Client: How does a nanobody grip a mostly helical patch where small residues and exposed backbone lie among leucines and flexible lysines? My target is small ribosomal subunit protein bS20.

Target: MANIKSQLKRIKTNRKATERNKAVKSEVKTAVRRFREAAAEGNGEKVTEALKVASKKLDKAVSKGVIHQNQAANKKSAMAKKAASL

Starting nanobody: EVQLQASGGGLVQPGGSLRLSCAASGISIGAVAMSWYRQAPGKQREVVATIAVMDITGYQDSVEGRFTISRDMAKNTVYLQMNSLKPEDTAVYFCNAARLTPRITRYWGQGTQVTVSS

Folding the sequences together gives this model.
Amino acid sequence: MANIKSQLKRIKTNRKATERNKAVKSEVKTAVRRFREAAAEGNGEKVTEALKVASKKLDKAVSKGVIHQNQAANKKSAMAKKAASL
Amino acid sequence: EVQLQASGGGLVQPGGSLRLSCAASGISIGAVAMSWYRQAPGKQREVVATIAVMDITGYQDSVEGRFTISRDMAKNTVYLQMNSLKPEDTAVYFCNAARLTPRITRYWGQGTQVTVSS
Repeated sequence: MANIKSQLKRIKTNRKATERNKAVKSEVKTAVRRFREAAAEGNGEKVTEALKVASKKLDKAVSKGVIHQNQAANKKSAMAKKAASL
Repeated sequence: EVQLQASGGGLVQPGGSLRLSCAASGISIGAVAMSWYRQAPGKQREVVATIAVMDITGYQDSVEGRFTISRDMAKNTVYLQMNSLKPEDTAVYFCNAARLTPRITRYWGQGTQVTVSS
């Protein structure tokens, strides 16, 4: 009983962490995609807002250990350059 | 009227440092993306460094680690700290502001010459 109960708790805890990480990655992917869409439209207001949102989500994903800081830095830099060059 | 005044260029030896300044008037540098471009003789103008909203920065690969873009909101001024200068960095440097709303509009400053030579 105690061994089974401990195993079930571990499985539930692992599943919850995996789902949270998936949600964070999904939010980052969505934010970056919205930035790309805004940039393709040439809509400066949407680009500015999308850049802010994507940057915050990338930083949070790094702090949660969901993505590497180099990946976040590279994406932020690329988006900033794209926004400045429109 | 928007005006961007770039200054701080000069002659420096390889390995030396310079700090460029871009004083802005008629526009708030916090509301726009600010960039430094450079143009060497016979070459196209190229972006060197950008600072966007939330102080998100981007650099050309050849200057990353050596150049730092920053801004002082109280002075409405953008800076480019250039360290470990190489002869390849010789160019006229230009400050640019990109306002994205309501329409995308660009403003250019006068250039400031940077010469890196023995």

Consultant: Such a surface offers both nonpolar packing and hydrogen bonds. Every structure and binding effect here is computed from a model's assessment of the interface, not measured. Numbering is sequential along each chain, not by an antibody scheme.

Client: The binder's Pro102, in CDR3, has no steady target contact. Would P102K make a stronger or weaker binder?

Consultant: Stronger, by prediction, so it becomes the baseline. Lysine only brushes the target from Gly42 to Glu45, but binder Leu100 and Thr101 gain backbone hydrogen bonds to target Glu45 and Gly44, despite some lost packing. Removing proline may free the loop to pair up.

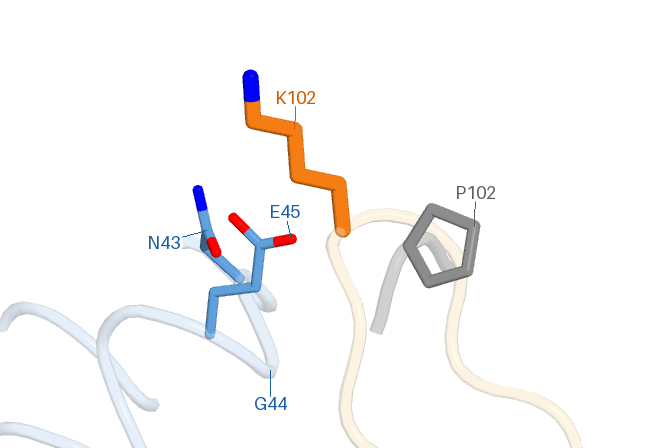
P102K is shown by target Asn43, Gly44 and Glu45, with the old side chain gray, the new orange and target residues blue. Dashes in these pictures mark polar contacts in a single prediction; the text counts only contacts that most of the models share.

Client: Binder Ile56, in CDR2, rests against target Leu51, Ser55 and Lys76. In CDR3, Lys102 grazes the target around Gly44, while Arg106 hydrogen-bonds to the backbone of target Ala84 and Leu86 and touches Ser85. Does I56L/K102Y/R106T make the binder stickier?

Consultant: No, it is predicted to be far less sticky, with no reliable bound arrangement. This trial alone cannot assign blame.

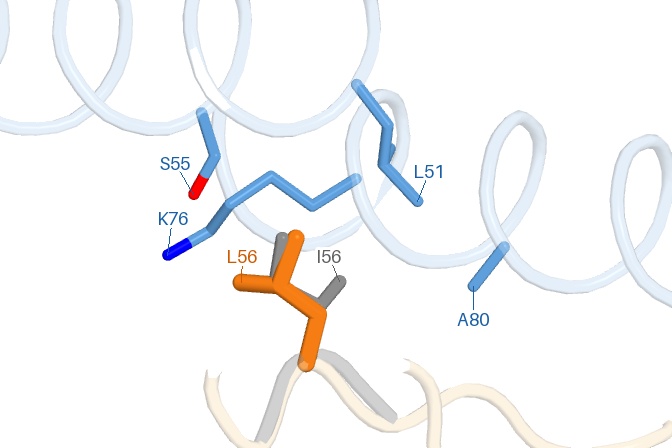
I56L is overlaid on the baseline pose by target Leu51, Ser55, Lys76 and Ala80.

Client: Tell me whether R106T alone, replacing that arginine at the target's C-terminus, affects binding.

Consultant: It seems to: predicted binding weakens sharply, and the nanobody cannot be placed confidently. Threonine is probably too short to reach the target backbone.

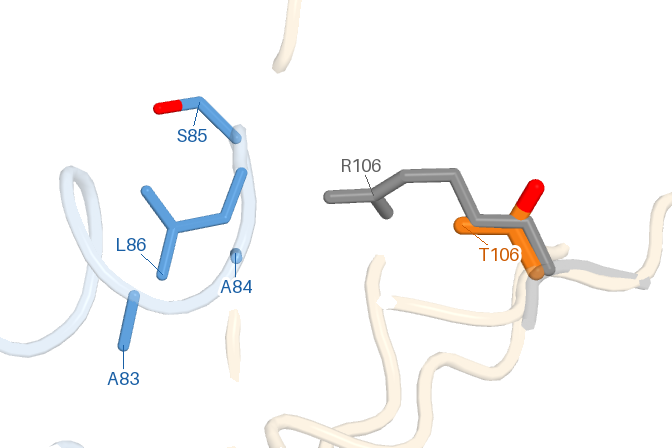
R106T is overlaid on the baseline pose by target Ala83 through Leu86.

Client: Would R106N, facing the same backbone groups, be stronger or weaker?

Consultant: Far weaker in the model, again without a dependable pose. Asparagine can donate hydrogen bonds, so polarity alone seems insufficient.

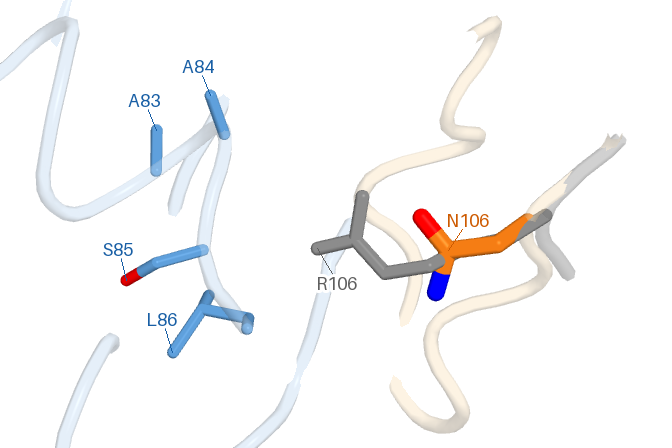
R106N is overlaid on the baseline pose by target Ala83 through Leu86.

Client: The arginine also leans on target Ser85. Does R106L make the binder stickier?

Consultant: No, much less sticky by prediction, with its placement uncertain. Leucine offers packing, but its side chain cannot hydrogen-bond, which likely matters here.

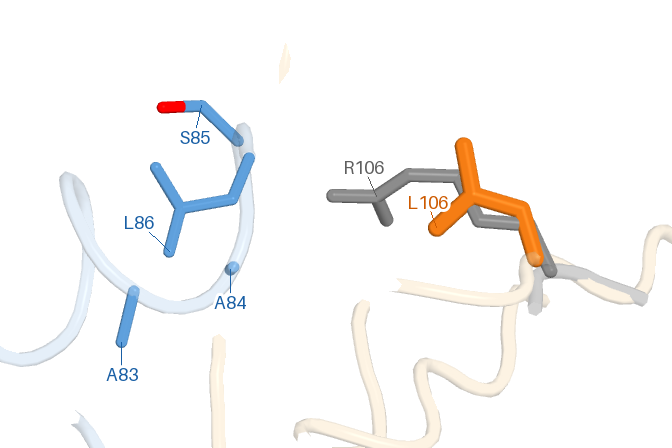
R106L is overlaid on the baseline pose by target Ala83 through Leu86.

Client: In CDR2, Met54 lies against target Lys52 and Lys56, and Tyr59 bonds through its backbone to target Ser77 and Lys81. Does M54Q/Y59P/R106L, which also replaces that arginine, affect binding?

Consultant: It seems to: computed binding drops steeply, and no convincing pose emerges. R106L does that by itself, so the other substitutions cannot be judged.

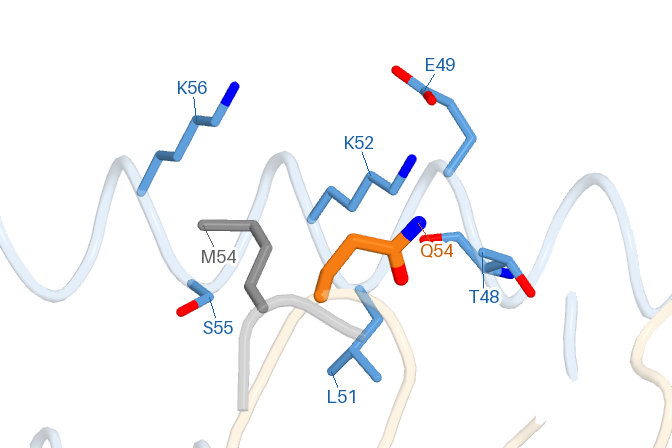
M54Q is overlaid on the baseline pose near target Lys52, Ser55 and Lys56.

Client: CDR3's Ile104 touches target Gly44 and Leu86. Would you call I104Y stronger or weaker?

Consultant: Far weaker, as modelled, with no trustworthy contacts to read. The ring may be too bulky for the space between those residues.

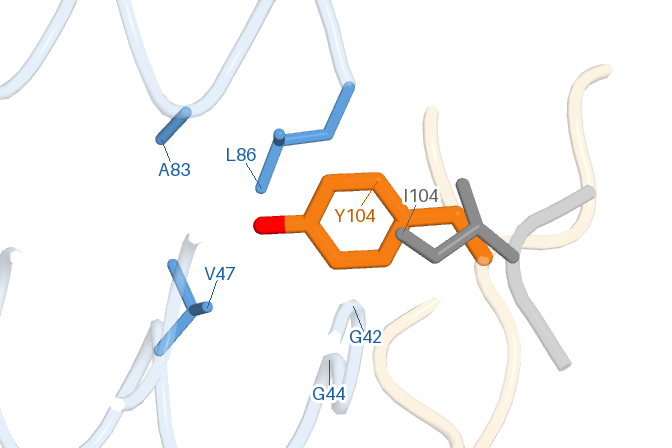
I104Y appears with target Gly44, Val47, Ala83 and Leu86.

Client: Does M54Y, replacing the methionine against target Lys52 and Lys56, make the binder stickier?

Consultant: No, about equally sticky in the prediction, so methionine stays. Tyrosine keeps Lys52 and loses Lys56, suggesting that the latter contact is dispensable.

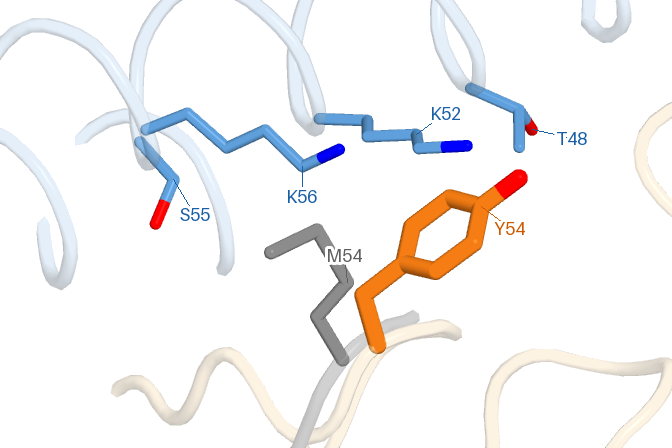
M54Y appears with target Thr48, Lys52, Ser55 and Lys56.

Client: Tell me whether I104V, trimming the side chain against target Gly44 and Leu86, affects binding.

Consultant: It doesn't appear to in the model, and isoleucine stays. Valine retains only Leu86. This position apparently tolerates slight shrinkage better than an aromatic ring.

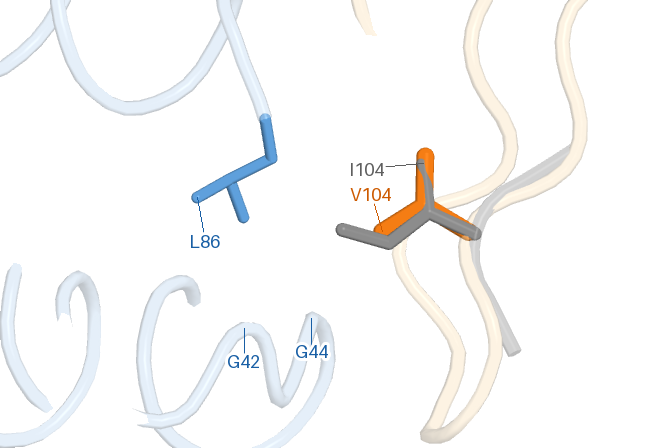
I104V appears with target Gly42, Gly44 and Leu86.

Client: Binder Ile56 meets target Leu51, Ser55 and Lys76. Would I56F be stronger or weaker?

Consultant: Weaker, by prediction. Phenylalanine keeps those partners and adds target Met79, but binder Val53, Met54 and Tyr59 lose their contacts with target Lys52, Lys56 and Ser77, respectively. The ring may nudge CDR2 out of place.

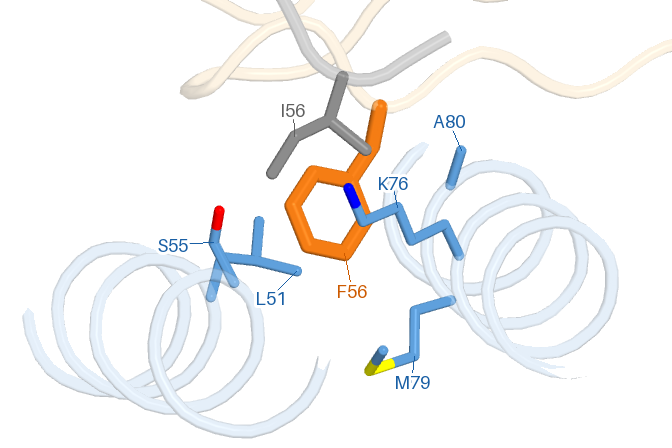
I56F appears with target Leu51, Ser55, Lys76 and Met79.

Client: CDR3's Thr101 pairs backbone to backbone with target Gly44. Does T101Y make the binder stickier?

Consultant: No, it is expected to be less sticky. The hydrogen bond survives, so the contacts don't explain the decline.

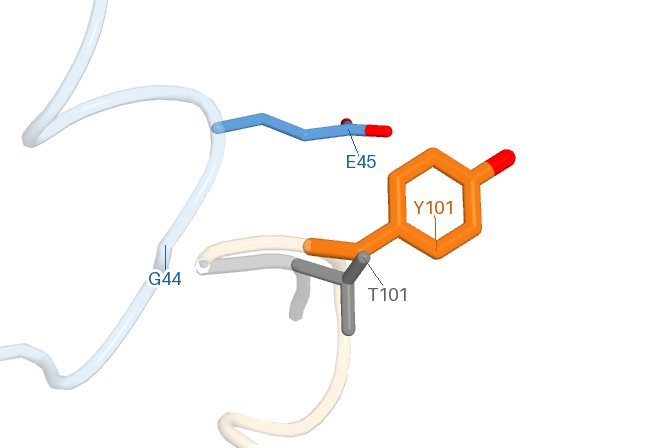
T101Y appears with target Gly44 and Glu45.

Client: Binder Tyr59 makes backbone bonds to target Ser77 and Lys81. Tell me whether Y59T affects binding.

Consultant: It doesn't appear to change predicted binding. Both bonds persist, presumably because they don't need the ring. The baseline still carries only P102K.

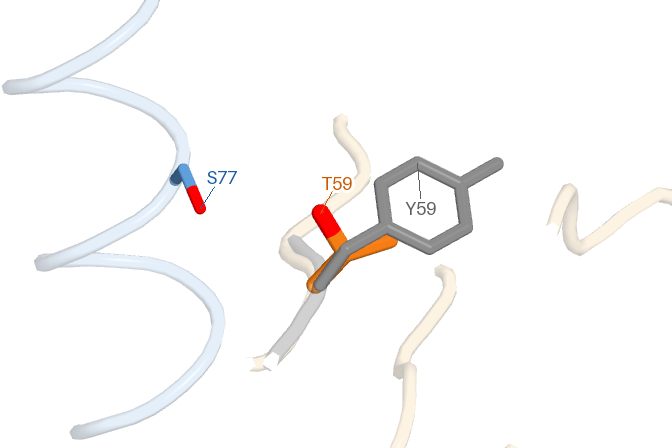
Y59T appears with target Ser77.

Client: Binder Arg106 bonds to target Ala84 and Leu86 and touches Ser85. Would R106H be stronger or weaker?

Consultant: Far stronger, by prediction, and it joins the baseline. Histidine keeps the Leu86 backbone bond and Ser85 contact. The Ala84 bond goes, while binder Ala33 regains packing on that residue. A compact, flat ring may combine bonding and fit better than arginine, in a way threonine, asparagine and leucine cannot.

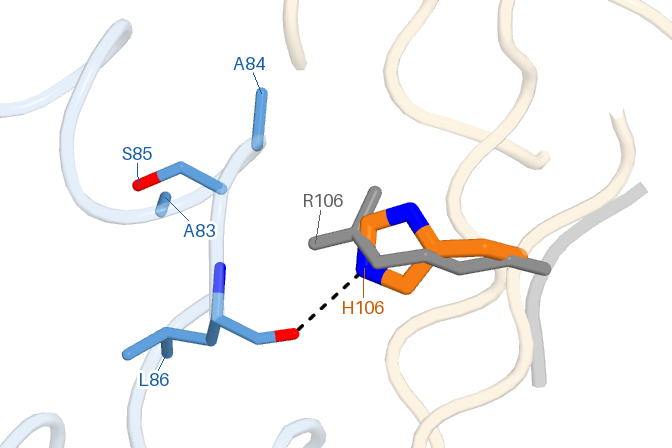
R106H appears with target Ala83 through Leu86.

Client: In CDR2, Ile56 now contacts target Leu51, Lys76 and Ala80. Binder Thr57 skims target Ser77, and binder Gly58 skims Ser77 and Lys81. Does I56L/T57L/G58K make it stickier?

Consultant: No, far less sticky as computed, with no settled pose. Replacing glycine with lysine could crowd the helix and repel target Lys81, but no substitution is isolated.

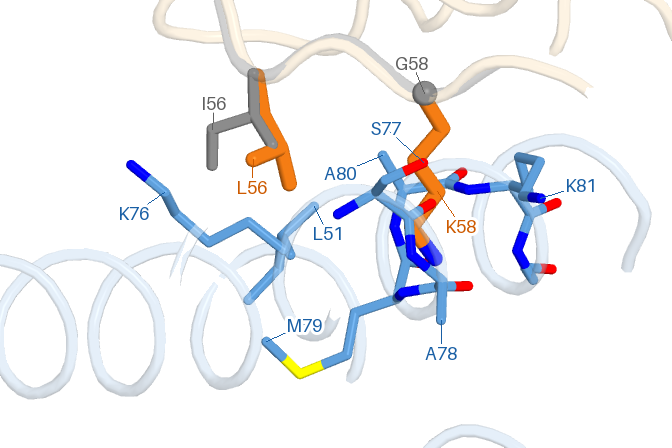
I56L/G58K is overlaid on the baseline pose near target Leu51, Ser77, Ala80 and Lys81.

Client: Binder Thr57 grazes target Ser77, and binder Tyr59 bonds to Lys81. CDR3's Leu100 touches target Gly44 and Ala83 and pairs with Glu45's backbone. Tell me whether T57A/Y59F/L100I affects binding.

Consultant: It seems to: predicted binding weakens greatly, leaving the pose unresolved. Isoleucine's branching near the backbone might disturb the pairing, though any of these substitutions could contribute.

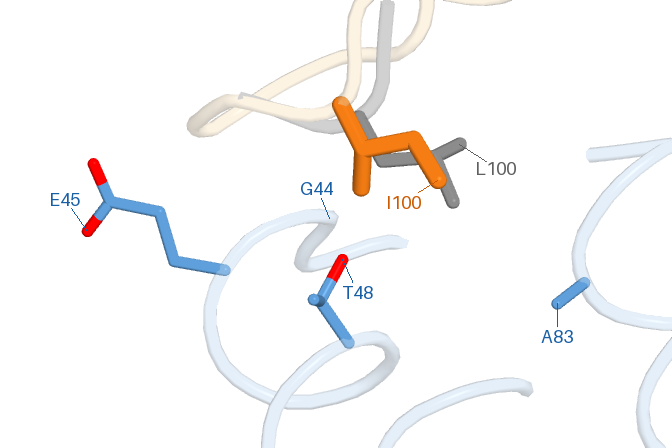
L100I appears with target Gly44, Glu45, Thr48 and Ala83.

Client: CDR1's Ala33 touches target Ala84, binder Met54 meets target Lys52 and Lys56, and Leu100 sits as just described. Would A33L/M54L/L100M be stronger or weaker?

Consultant: Stronger in the model, and all are kept. Leu33 covers target Ala83 and Ala84, while Leu54 retains Lys52. Met100 trades target Ala83 for Val47, keeping Gly44 and the Glu45 bond. Framework Tyr37 gains a bond to target Ala84's backbone, and binder Ile56 loses Lys76. Fuller nonpolar packing plausibly helps, but the credit belongs to the set.

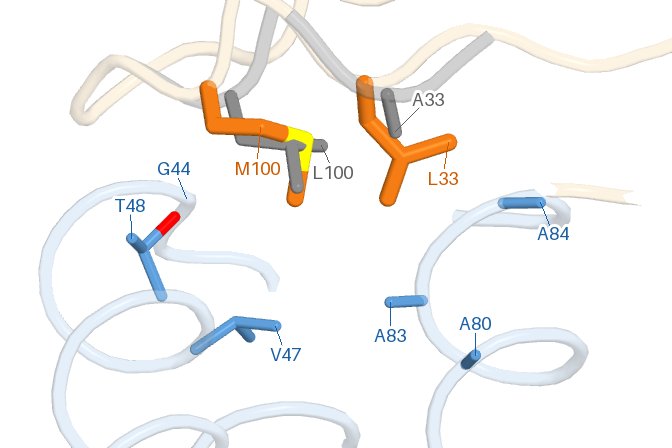
A33L/L100M appears with target Gly44, Val47, Ala83 and Ala84.

Client: Which design comes out best overall?

Consultant: A33L/M54L/L100M/P102K/R106H, which is predicted to bind far better than the start and has a confidently modelled interface.

Final nanobody: EVQLQASGGGLVQPGGSLRLSCAASGISIGAVLMSWYRQAPGKQREVVATIAVLDITGYQDSVEGRFTISRDMAKNTVYLQMNSLKPEDTAVYFCNAARMTKRITHYWGQGTQVTVSS

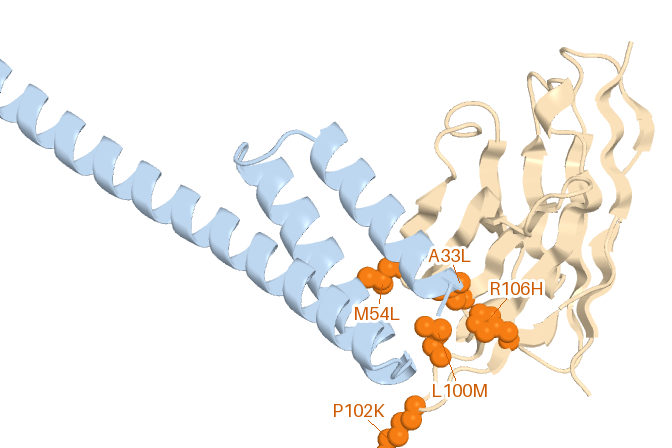
The final complex has the target in pale blue and the binder in pale orange, with side chains changed from the start as orange spheres.

Client: So what does this target want from a binder?

Consultant: At the target's C-terminus, the predictions favor histidine at binder position 106, bonding to Leu86's backbone, with isoleucine or valine at 104. They favor backbone pairing from binder 100 and 101 to target Glu45 and Gly44, with threonine at 101 and lysine rather than proline at 102.

Along the helices, they favor isoleucine at binder 56 and, as a group, leucines at 33 and 54 with methionine at 100. Binder 54 also accepts tyrosine, and 59, which works through its backbone, accepts threonine.

They disfavor threonine, asparagine or leucine at 106, tyrosine at 101 or 104, and phenylalanine at 56. The combinations that alter binder 57 and its neighbors also fare badly, though the responsible substitutions remain unknown.